# Substitutions at an antibody interface with a BON domain-containing protein

The target was a BON domain-containing protein from Nitrolancea hollandica Lb.

Target sequence: MPYYWTPYPYPHYYWAPFGPSYVPVTRSDAGIGTDVVNALRNDTWIDSNSINVSVDNGVVTLTGTVPNLFQKRQAGDDAWDVPGVMDVNNNLVITGS

Starting antibody Fv: VH: EVQLQQSGPDLVKPGASVKISCKTSGYTITDYIMHWVKQSHGKSLEWIGGILLKYNLKSYNQKFKDKATMTVDKSSSTGYMELRSLTSEDSAVYYCTRREIYPGRAYGFDYWGQGTLVTVSS VL: DIQMTQTTSSLSASLGDRVTITCSASQGISKRLNWYQQKPDGTVKLLIYYASTLQSGVPSRFSGSGSGTDYSLTISNLEPEDIATYYCQQTKGSRYTFGGGTKLEIK

A model of the two together, with the target as the first chain:
């Protein structure tokens, strides 16, 4: 179990809300998308100008390019940290290989 | 054993620059992010920035972007932070520390240097 | 920036006591929270990362808990070497911020 995964014990979700209320909070795709874009833009370790975000039923898809694996993983972590995210498809292409 | 050994205390004049060193041992400097942290007397810790040599990346706290410059000399396994245009506001203890690259933001700063006191006075 | 608040700036406690130090964030930080111990000589050690994971080499009398915005560090069976200032730190935001610290004294 990845340790960024919350304590919701059995579903395929890699996060959960906290304590007795750890059932996932459902949010609009538009709200999730805005928060993911802001998380990427505010991350001082990555340049988000070449990253595109789409959200469908809580599933975030990242497309575009990053220069290395560190930035690809960092962008995925930023998306996973957004409340309401059910899954992340990290389709970023690494250009600096 | 992992160690980060910092240069000794500096007394400097306003307007001058100071360069603090952080010599590392017990690990490969390119496999970790080296961070710098400021602690003013009686105040909390402030993150200055981090340097990840593996991918030639630097990230600065916007507050310190025009104040601090971080570099690393791979051959000597030594990190440096230069503070320029010093004022009394820059008098503090400065720490180097490190963090695991992966996974992302889940790790803490696991080893710290002993700190370097910088005193700016005329 | 995410603000980290430790409302108690100092605590006094007796040897053997159980002490709890709290830390709150201005927004949810998804357990991206670390605890540090700073000894009077300035030495800093990581105690807890990811809210509740004990750093290697740290005594088991230290523990962390919390979620969302509210986190705590607990020291069971207080010992003399636990005289220190304890800081929380969030790593969710791009600018890592620290709490103001809680100084622990043994009376």
């Amino acid at each position: 179990m990845p340790y960024y995964w919350t304590p919701y014990p059995y579903p395929h979700y890699y996060w959960a809300p906290f304590g007795p209320s750890y059932v996932p909070v459902t949010r609009s795709d538009a709200g999730i998308g805005t928060d993911v874009v802001n998380a990427l833009r505010n991350d001082t370790w990555i340049d988000s100008n070449s990253i595109n975000v789409s959200v469908d039923n809580g599933v975030v898809t990242l497309t575009g390019t990053v220069p290395n694996l560190f930035q690809k993983r960092q962008a995925g972590d930023d998306a996973w940290d957004v409340p309401g995210v059910m899954d992340v498809n990290n389709n970023l292409v690494i250009t600096g290989s | 054993e992992v160690q980060l050994q910092q240069s000794g205390p500096d007394l400097v004049k306003p307007g001058a620059s100071v360069k603090i060193s952080c010599k590392t041992s017990g690990y490969t400097i390119t496999d970790y992010i080296m961070h710098w942290v400021k602690q003013s007397h009686g105040k909390s810790l402030e993150w200055i920035g981090g340097i990840l040599l593996k991918y030639n990346l630097k990230s600065y706290n916007q507050k310190f972007k025009d104040k601090a410059t971080m570099t690393v000399d791979k051959s000597s396994s030594t990190g440096y932070m230069e503070l320029r245009s010093l004022t009394s506001e820059d008098s503090a203890v400065y720490y180097c520390t490190r963090r695991e690259i992966y996974p992302g933001r889940a790790y803490g700063f696991d080893y710290w240097g002993q700190g370097t006191l910088v005193t700016v006075s005329s | 920036d995410i603000q980290m608040t430790q409302t108690t700036s100092s605590l006094s406690a007796s040897l053997g006591d159980r002490v709890t130090i709290t830390c709150s964030a201005s927004q949810g930080i998804s357990k991206r929270l670390n605890w540090y111990q700073q000894k009077p000589d300035g030495t800093v050690k990581l105690l807890i990362y990811y809210a509740s994971t004990l750093q290697s080499g740290v005594p088991s009398r230290f523990s962390g808990s919390g979620s969302g915005t509210d986190y705590s560090l607990t020291i069971s069976n207080l010992e003399p070497e636990d005289i220190a200032t304890y800081y929380c730190q969030q790593t969710k935001g791009s600018r890592y911020t620290f709490g103001g610290g809680t100084k622990l004294e043994i009376k």

All statements about binding rest on computed assessments of predicted structures, and neither structures nor outcomes were measured.

## The heavy-chain loops and their light-chain neighbours

Trial 1 introduced H:Y55W+H:S59Y+H:P103E+L:Y96R (numbering is sequential along each chain; H: and L: mark the heavy and light chains, and target residues have no prefix). The starting design, which served as the first template, had no reliable pose from which to read contacts. The substitutions probably left it binding less tightly. The variant also lacked a dependable pose, so the cause remained unknown.

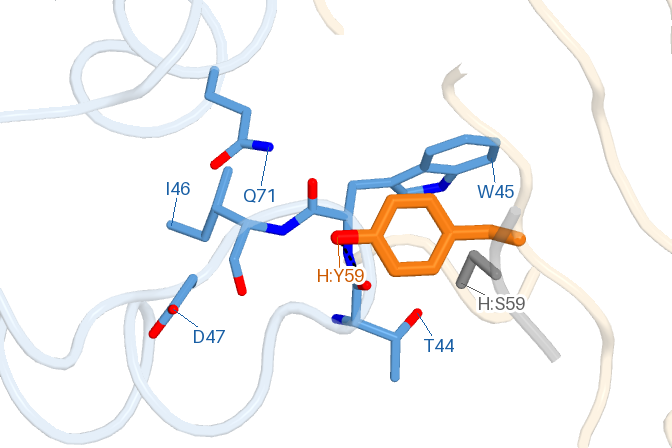
H:S59Y is shown with the old side chain in gray, the new one in orange, and target T44, W45, I46, D47 and Q71 in blue. Each close-up shows one of several predicted models, with close polar atoms joined by dashes; the text counts only contacts that most of the models share.

Trial 2 applied H:I33Y+H:A106I+H:Y107V to CDR-H1 and CDR-H3 of the same template. The predicted effect was a looser hold on the target. No trustworthy contacts were available to explain it.

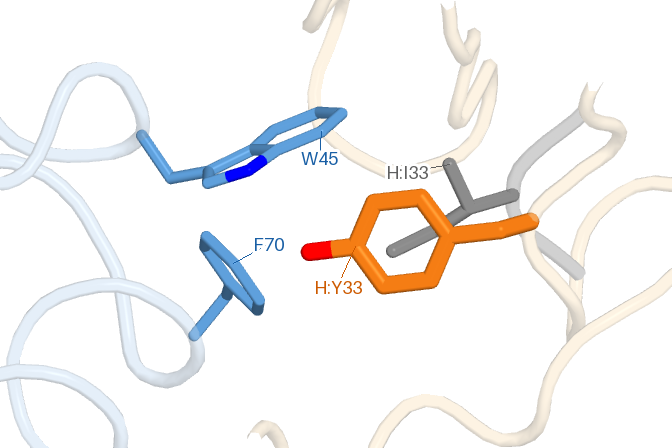
H:I33Y is shown beside target W45 and F70.

Trial 3 combined H:G50I+H:I51D+L:R32N+L:K92L, altering CDR-H2 and removing positive charge from the light chain. Carrying these, the binder was expected to attach less firmly. Its placement stayed uncertain, and no substitution could be singled out.

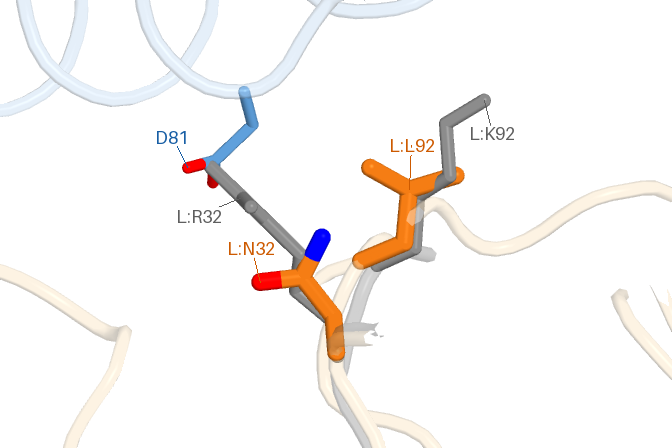
L:R32N+L:K92L is shown near target D81, with the old binder laid onto the new pose.

Trial 4, H:L52S+L:S94K, shortened a hydrophobic side chain in CDR-H2 and added a charge to CDR-L3. In the model, binding decreased. Again no clear pose emerged to suggest why.

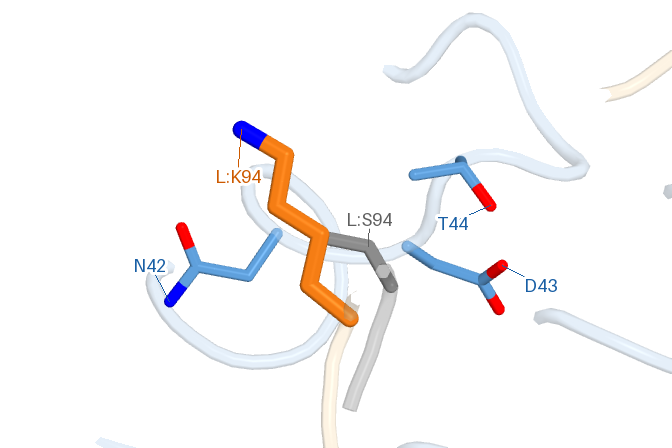
L:S94K is shown beside target N42, D43 and T44.

Trial 5 made H:K58T+H:S59N+L:R95F in the same two loops, still on the starting design. This variant was expected to bind more tightly, and it became the template. A defined pose appeared, in which H:N59 hydrogen-bonded to T44 and lay against T44 and W45 in a target loop. H:T58 only grazed W45, and L:F95 made no consistent contact. The asparagine amide plausibly suited the polar threonine, although removing two positive charges may have mattered as much.

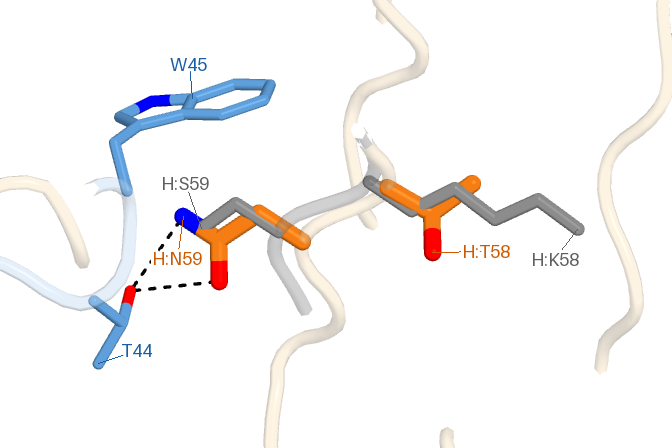
H:K58T+H:S59N is shown with target T44 and W45.

## The helical face from L69 to D81

Trial 6 tested H:G104P+L:R32Q+L:S94T. In the template, H:G104 brushed D77, L:R32 formed a salt bridge with D81, and L:S94 hydrogen-bonded to the T44 backbone. The substitutions essentially left predicted binding as it was and were not retained. H:P104 rested on F70, R73 and Q74, L:Q32 hydrogen-bonded to D81, L:T94 met D43, and H:Y102 gained a hydrogen bond to the F70 backbone. The added contacts may have offset the lost salt bridge and T44 bond.

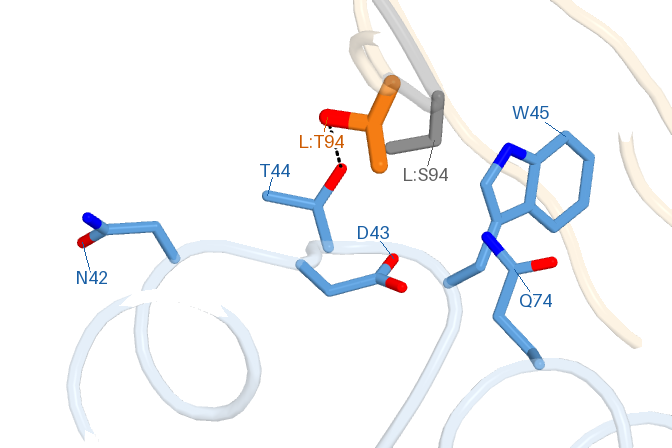
L:S94T is shown with target N42, D43, T44, W45 and Q74, with the old binder laid onto the new pose.

Trial 7, H:Y55N+H:I101L, replaced residues that both lay against F70, the tyrosine also reaching N68. The pair probably left the binder holding far less tightly. The pose became unreliable. Reduced hydrophobic cover for the F70 ring was a plausible cause, though either substitution could have been responsible.

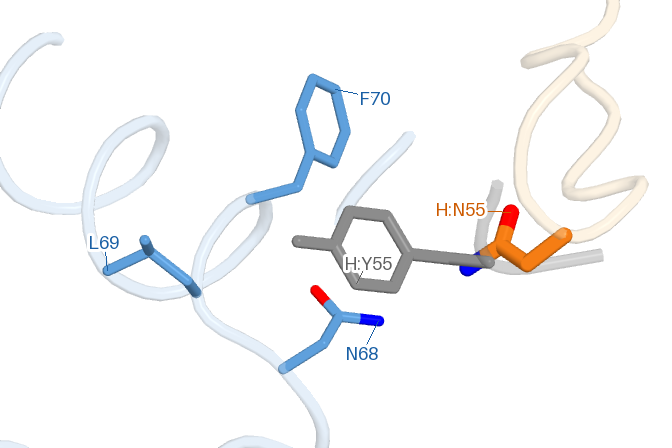
H:Y55N is shown near target N68, L69 and F70, with the variant laid onto the template's pose.

Trial 8 introduced H:G50Y+H:I101Y+L:S30A+L:S94D. Beforehand, H:G50 and L:S30 lightly touched W45 and D81 respectively, H:I101 leaned on F70, and L:S94 bonded to the T44 backbone. The computed hold was neither tighter nor looser, and the template was kept. The binder adopted a different pose, with H:Y101 hydrogen-bonding to D35 and packing against D35 and P83. H:Y50 and L:D94 skimmed P83 and G84, and L:A30 skimmed D77. The tie therefore said little about what the earlier site tolerated.

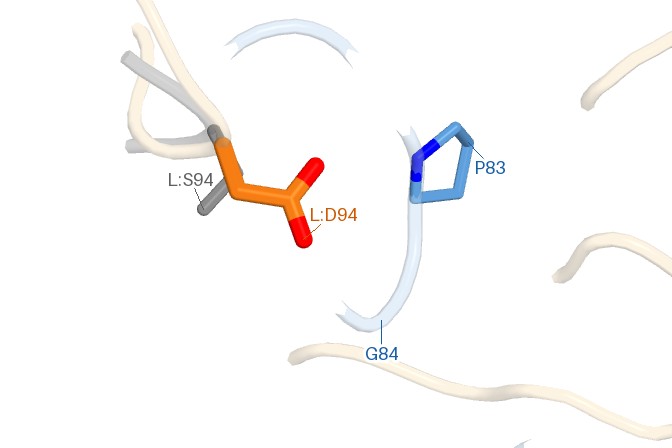
L:S94D is shown near target P83 and G84, with the old binder laid onto the new pose.

Trial 9 made H:H35I+H:Y102D. The histidine had marginal contact with W45, while the tyrosine lay across L69, F70 and R73. Predicted binding increased, and the variant became the template. H:D102 packed against R73 and formed a salt bridge with it, whereas H:I35 had no persistent target contact. Charge pairing seemed to outweigh the lost aromatic packing, although an indirect contribution from H:I35 could not be excluded.

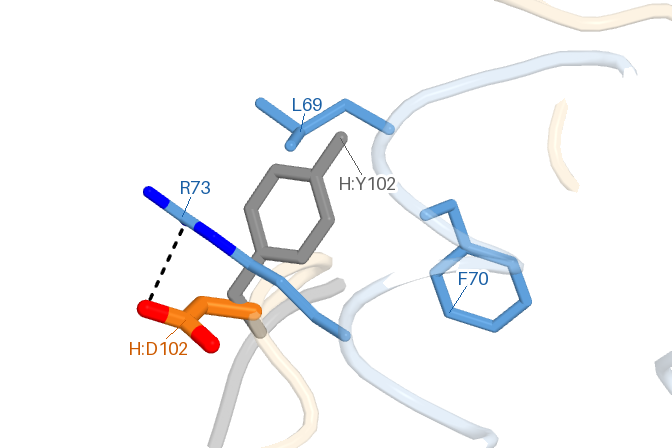
H:Y102D is shown with target L69, F70 and R73.

## Around the T44–W45 loop

Trial 10, H:G50T+L:Y96E, changed a glycine at the edge of W45 and a tyrosine hydrogen-bonded to it. With these substitutions, the binder was predicted to attach far less firmly. No credible pose remained. Losing the tyrosine's bond and placing a charge beside the largely hydrophobic indole may have contributed, but the threonine's effect was not separable.

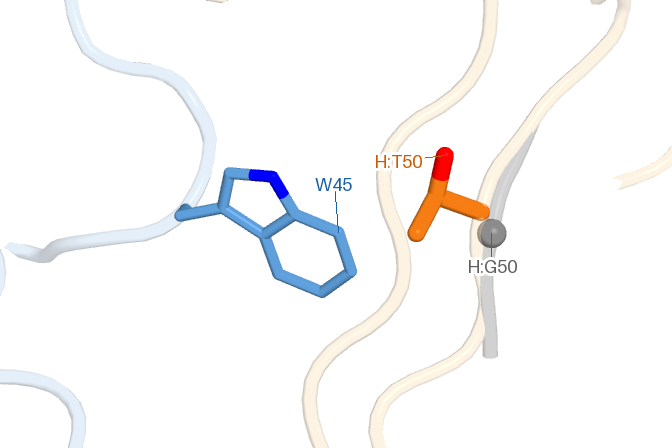
H:G50T is shown beside target W45, with the variant laid onto the template's pose.

Trial 11 tested H:I101V+L:Y96L, altering the same tyrosine and an isoleucine that by then only grazed F70. One would have expected weaker binding than the template's from the resulting model. The pose shifted: H:V101 sat against F70, L:L96 had no lasting target contact, and L:R32 lost its packing against D81. Since leucine has no hydroxyl, the result was again consistent with a role for the L:Y96 hydrogen bond.

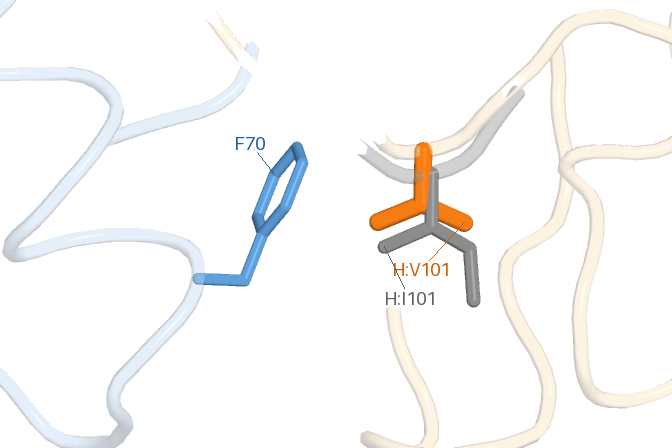
H:I101V is shown beside target F70, with the old binder laid onto the new pose.

Trial 12, H:N59L+H:R99V, replaced the asparagine bonded to T44 and an arginine in light contact with W45 and F70. This probably weakened binding greatly. The binder could no longer be placed with confidence. Leucine is close to asparagine in size but cannot hydrogen-bond through its side chain, a possible cause alongside the loss of the arginine.

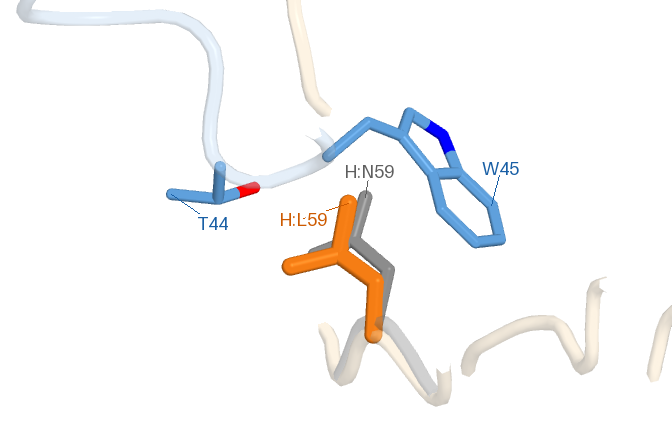
H:N59L is shown with target T44 and W45, with the variant laid onto the template's pose.

Trial 13 introduced H:I51T+H:N59H+H:P103L. Besides the asparagine at T44 and W45, it changed an isoleucine that skimmed W45 and a proline resting on F70, R73 and Q74. The modelled effect was a much looser hold. No reliable pose was found. Histidine may have been too bulky beside T44, or removing the proline may have relaxed CDR-H3.

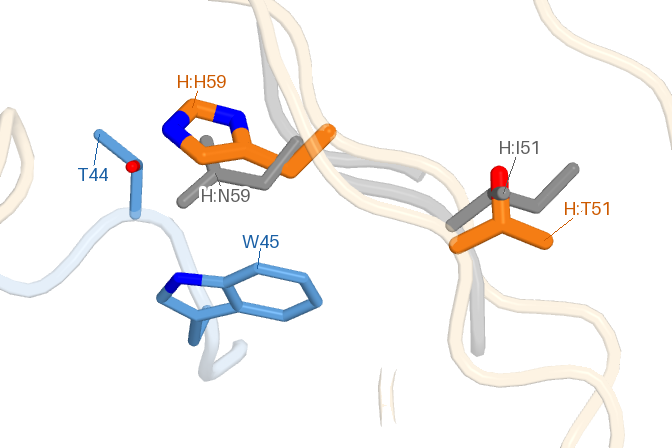
H:I51T+H:N59H is shown with target T44 and W45.

Trial 14, H:N59S+H:R99L+H:R105Y, restored the original serine at the T44 contact and replaced two arginines, H:R99 at the margin of W45 and F70 and H:R105 at that of D77. The computed change was a decrease in binding. H:S59 still hydrogen-bonded to T44 and lay against W45, but neither H:L99 nor H:Y105 engaged the target steadily. The pose shifted, H:D102 lost its packing against R73, and L:K92 lost its packing and hydrogen bond with D81. Serine could thus serve at T44, which hinted that the arginines had helped to position the loops.

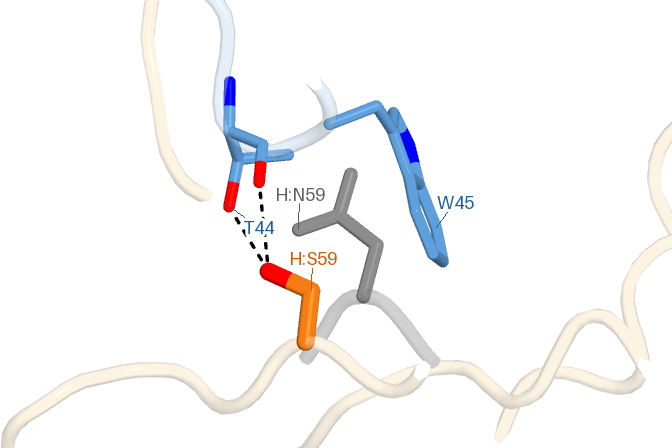
H:N59S is shown with target T44 and W45.

## CDR-H2 and the margins of CDR-H3

Trial 15 made H:I51E+H:L52M+H:R105E+L:R32P. H:I51 and H:R105 had faint contacts with W45 and D77 respectively, H:L52 lay against F70, and L:R32 paired with D81. In effect, the set sharply reduced predicted binding. No dependable pose survived. Adding negative charge and removing a salt bridge near an acidic stretch of the target were plausible causes, as was backbone strain from the proline.

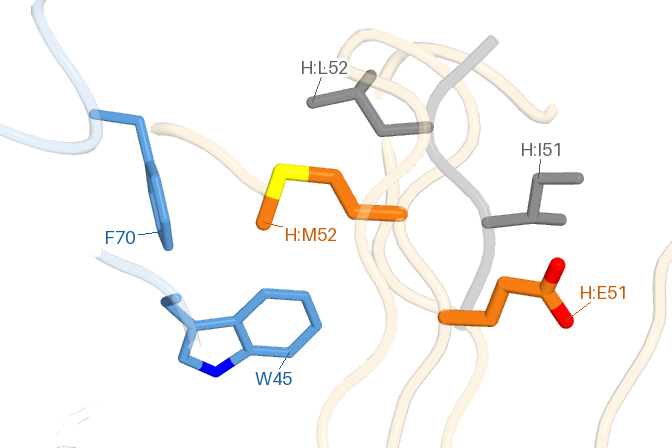
H:I51E+H:L52M is shown with target W45 and F70.

Trial 16 tested H:I51F+H:Y107E+H:G108Y+L:T91G. H:I51 had grazed W45, and the others had no regular target contact. The substitutions probably left the binder binding far more tightly, and the variant became the template. Among the new residues only H:E107 reached the target, lightly, at Q74. The pose shifted, however, bringing H:W47 against T44, H:L52 against W45 and H:L57 against Q71. L:R32 and L:K92 lost their packing against D81, and L:K92 also lost its hydrogen bond to that residue's backbone. The gain appeared to be indirect, perhaps arising from reshaped loops, and could not be assigned to any one substitution.

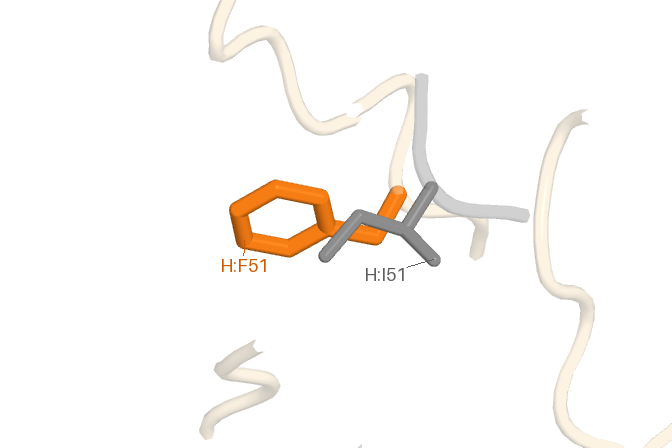
H:I51F is shown, with no target residue close enough to be drawn.

## The interface as a whole

The trial 16 variant was the best design overall, carrying the substitutions of trials 5, 9 and 16. It was predicted to bind far better than the starting design, although its interface was modelled with only moderate confidence.

Final design: VH: EVQLQQSGPDLVKPGASVKISCKTSGYTITDYIMIWVKQSHGKSLEWIGGFLLKYNLTNYNQKFKDKATMTVDKSSSTGYMELRSLTSEDSAVYYCTRREIDPGRAEYFDYWGQGTLVTVSS VL: DIQMTQTTSSLSASLGDRVTITCSASQGISKRLNWYQQKPDGTVKLLIYYASTLQSGVPSRFSGSGSGTDYSLTISNLEPEDIATYYCQQGKGSFYTFGGGTKLEIK

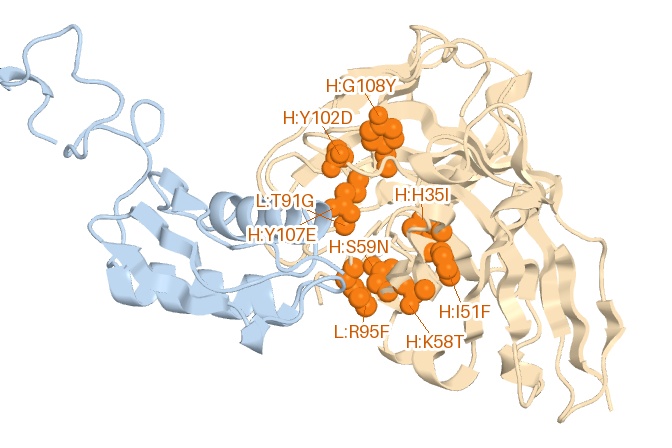
The final complex is shown with the target in pale blue, the binder in pale orange, and side chains that differ from the start as orange spheres.

The predictions favored hydrophobic and aromatic cover for target W45 and F70, supplied by H:I33, H:L52, H:Y55, H:L57 and H:I101. At T44 they favored a small polar side chain, H:N59, together with backbone hydrogen bonds from L:G93 and L:S94 and aromatic packing from H:W47 and L:F95. L:S94 also hydrogen-bonded to W45 and Q74. Complementary charges completed the site, with acidic H:D102 facing R73 and basic L:R32 facing D81.

The predictions disfavored variants with bulky or nonpolar replacements for H:N59, polar or acidic replacements for H:I51, or loss of H:L52, H:Y55, H:R99, H:P103, H:R105 or L:Y96. Because every trial combined several substitutions, these preferences remained inferences about the individual positions.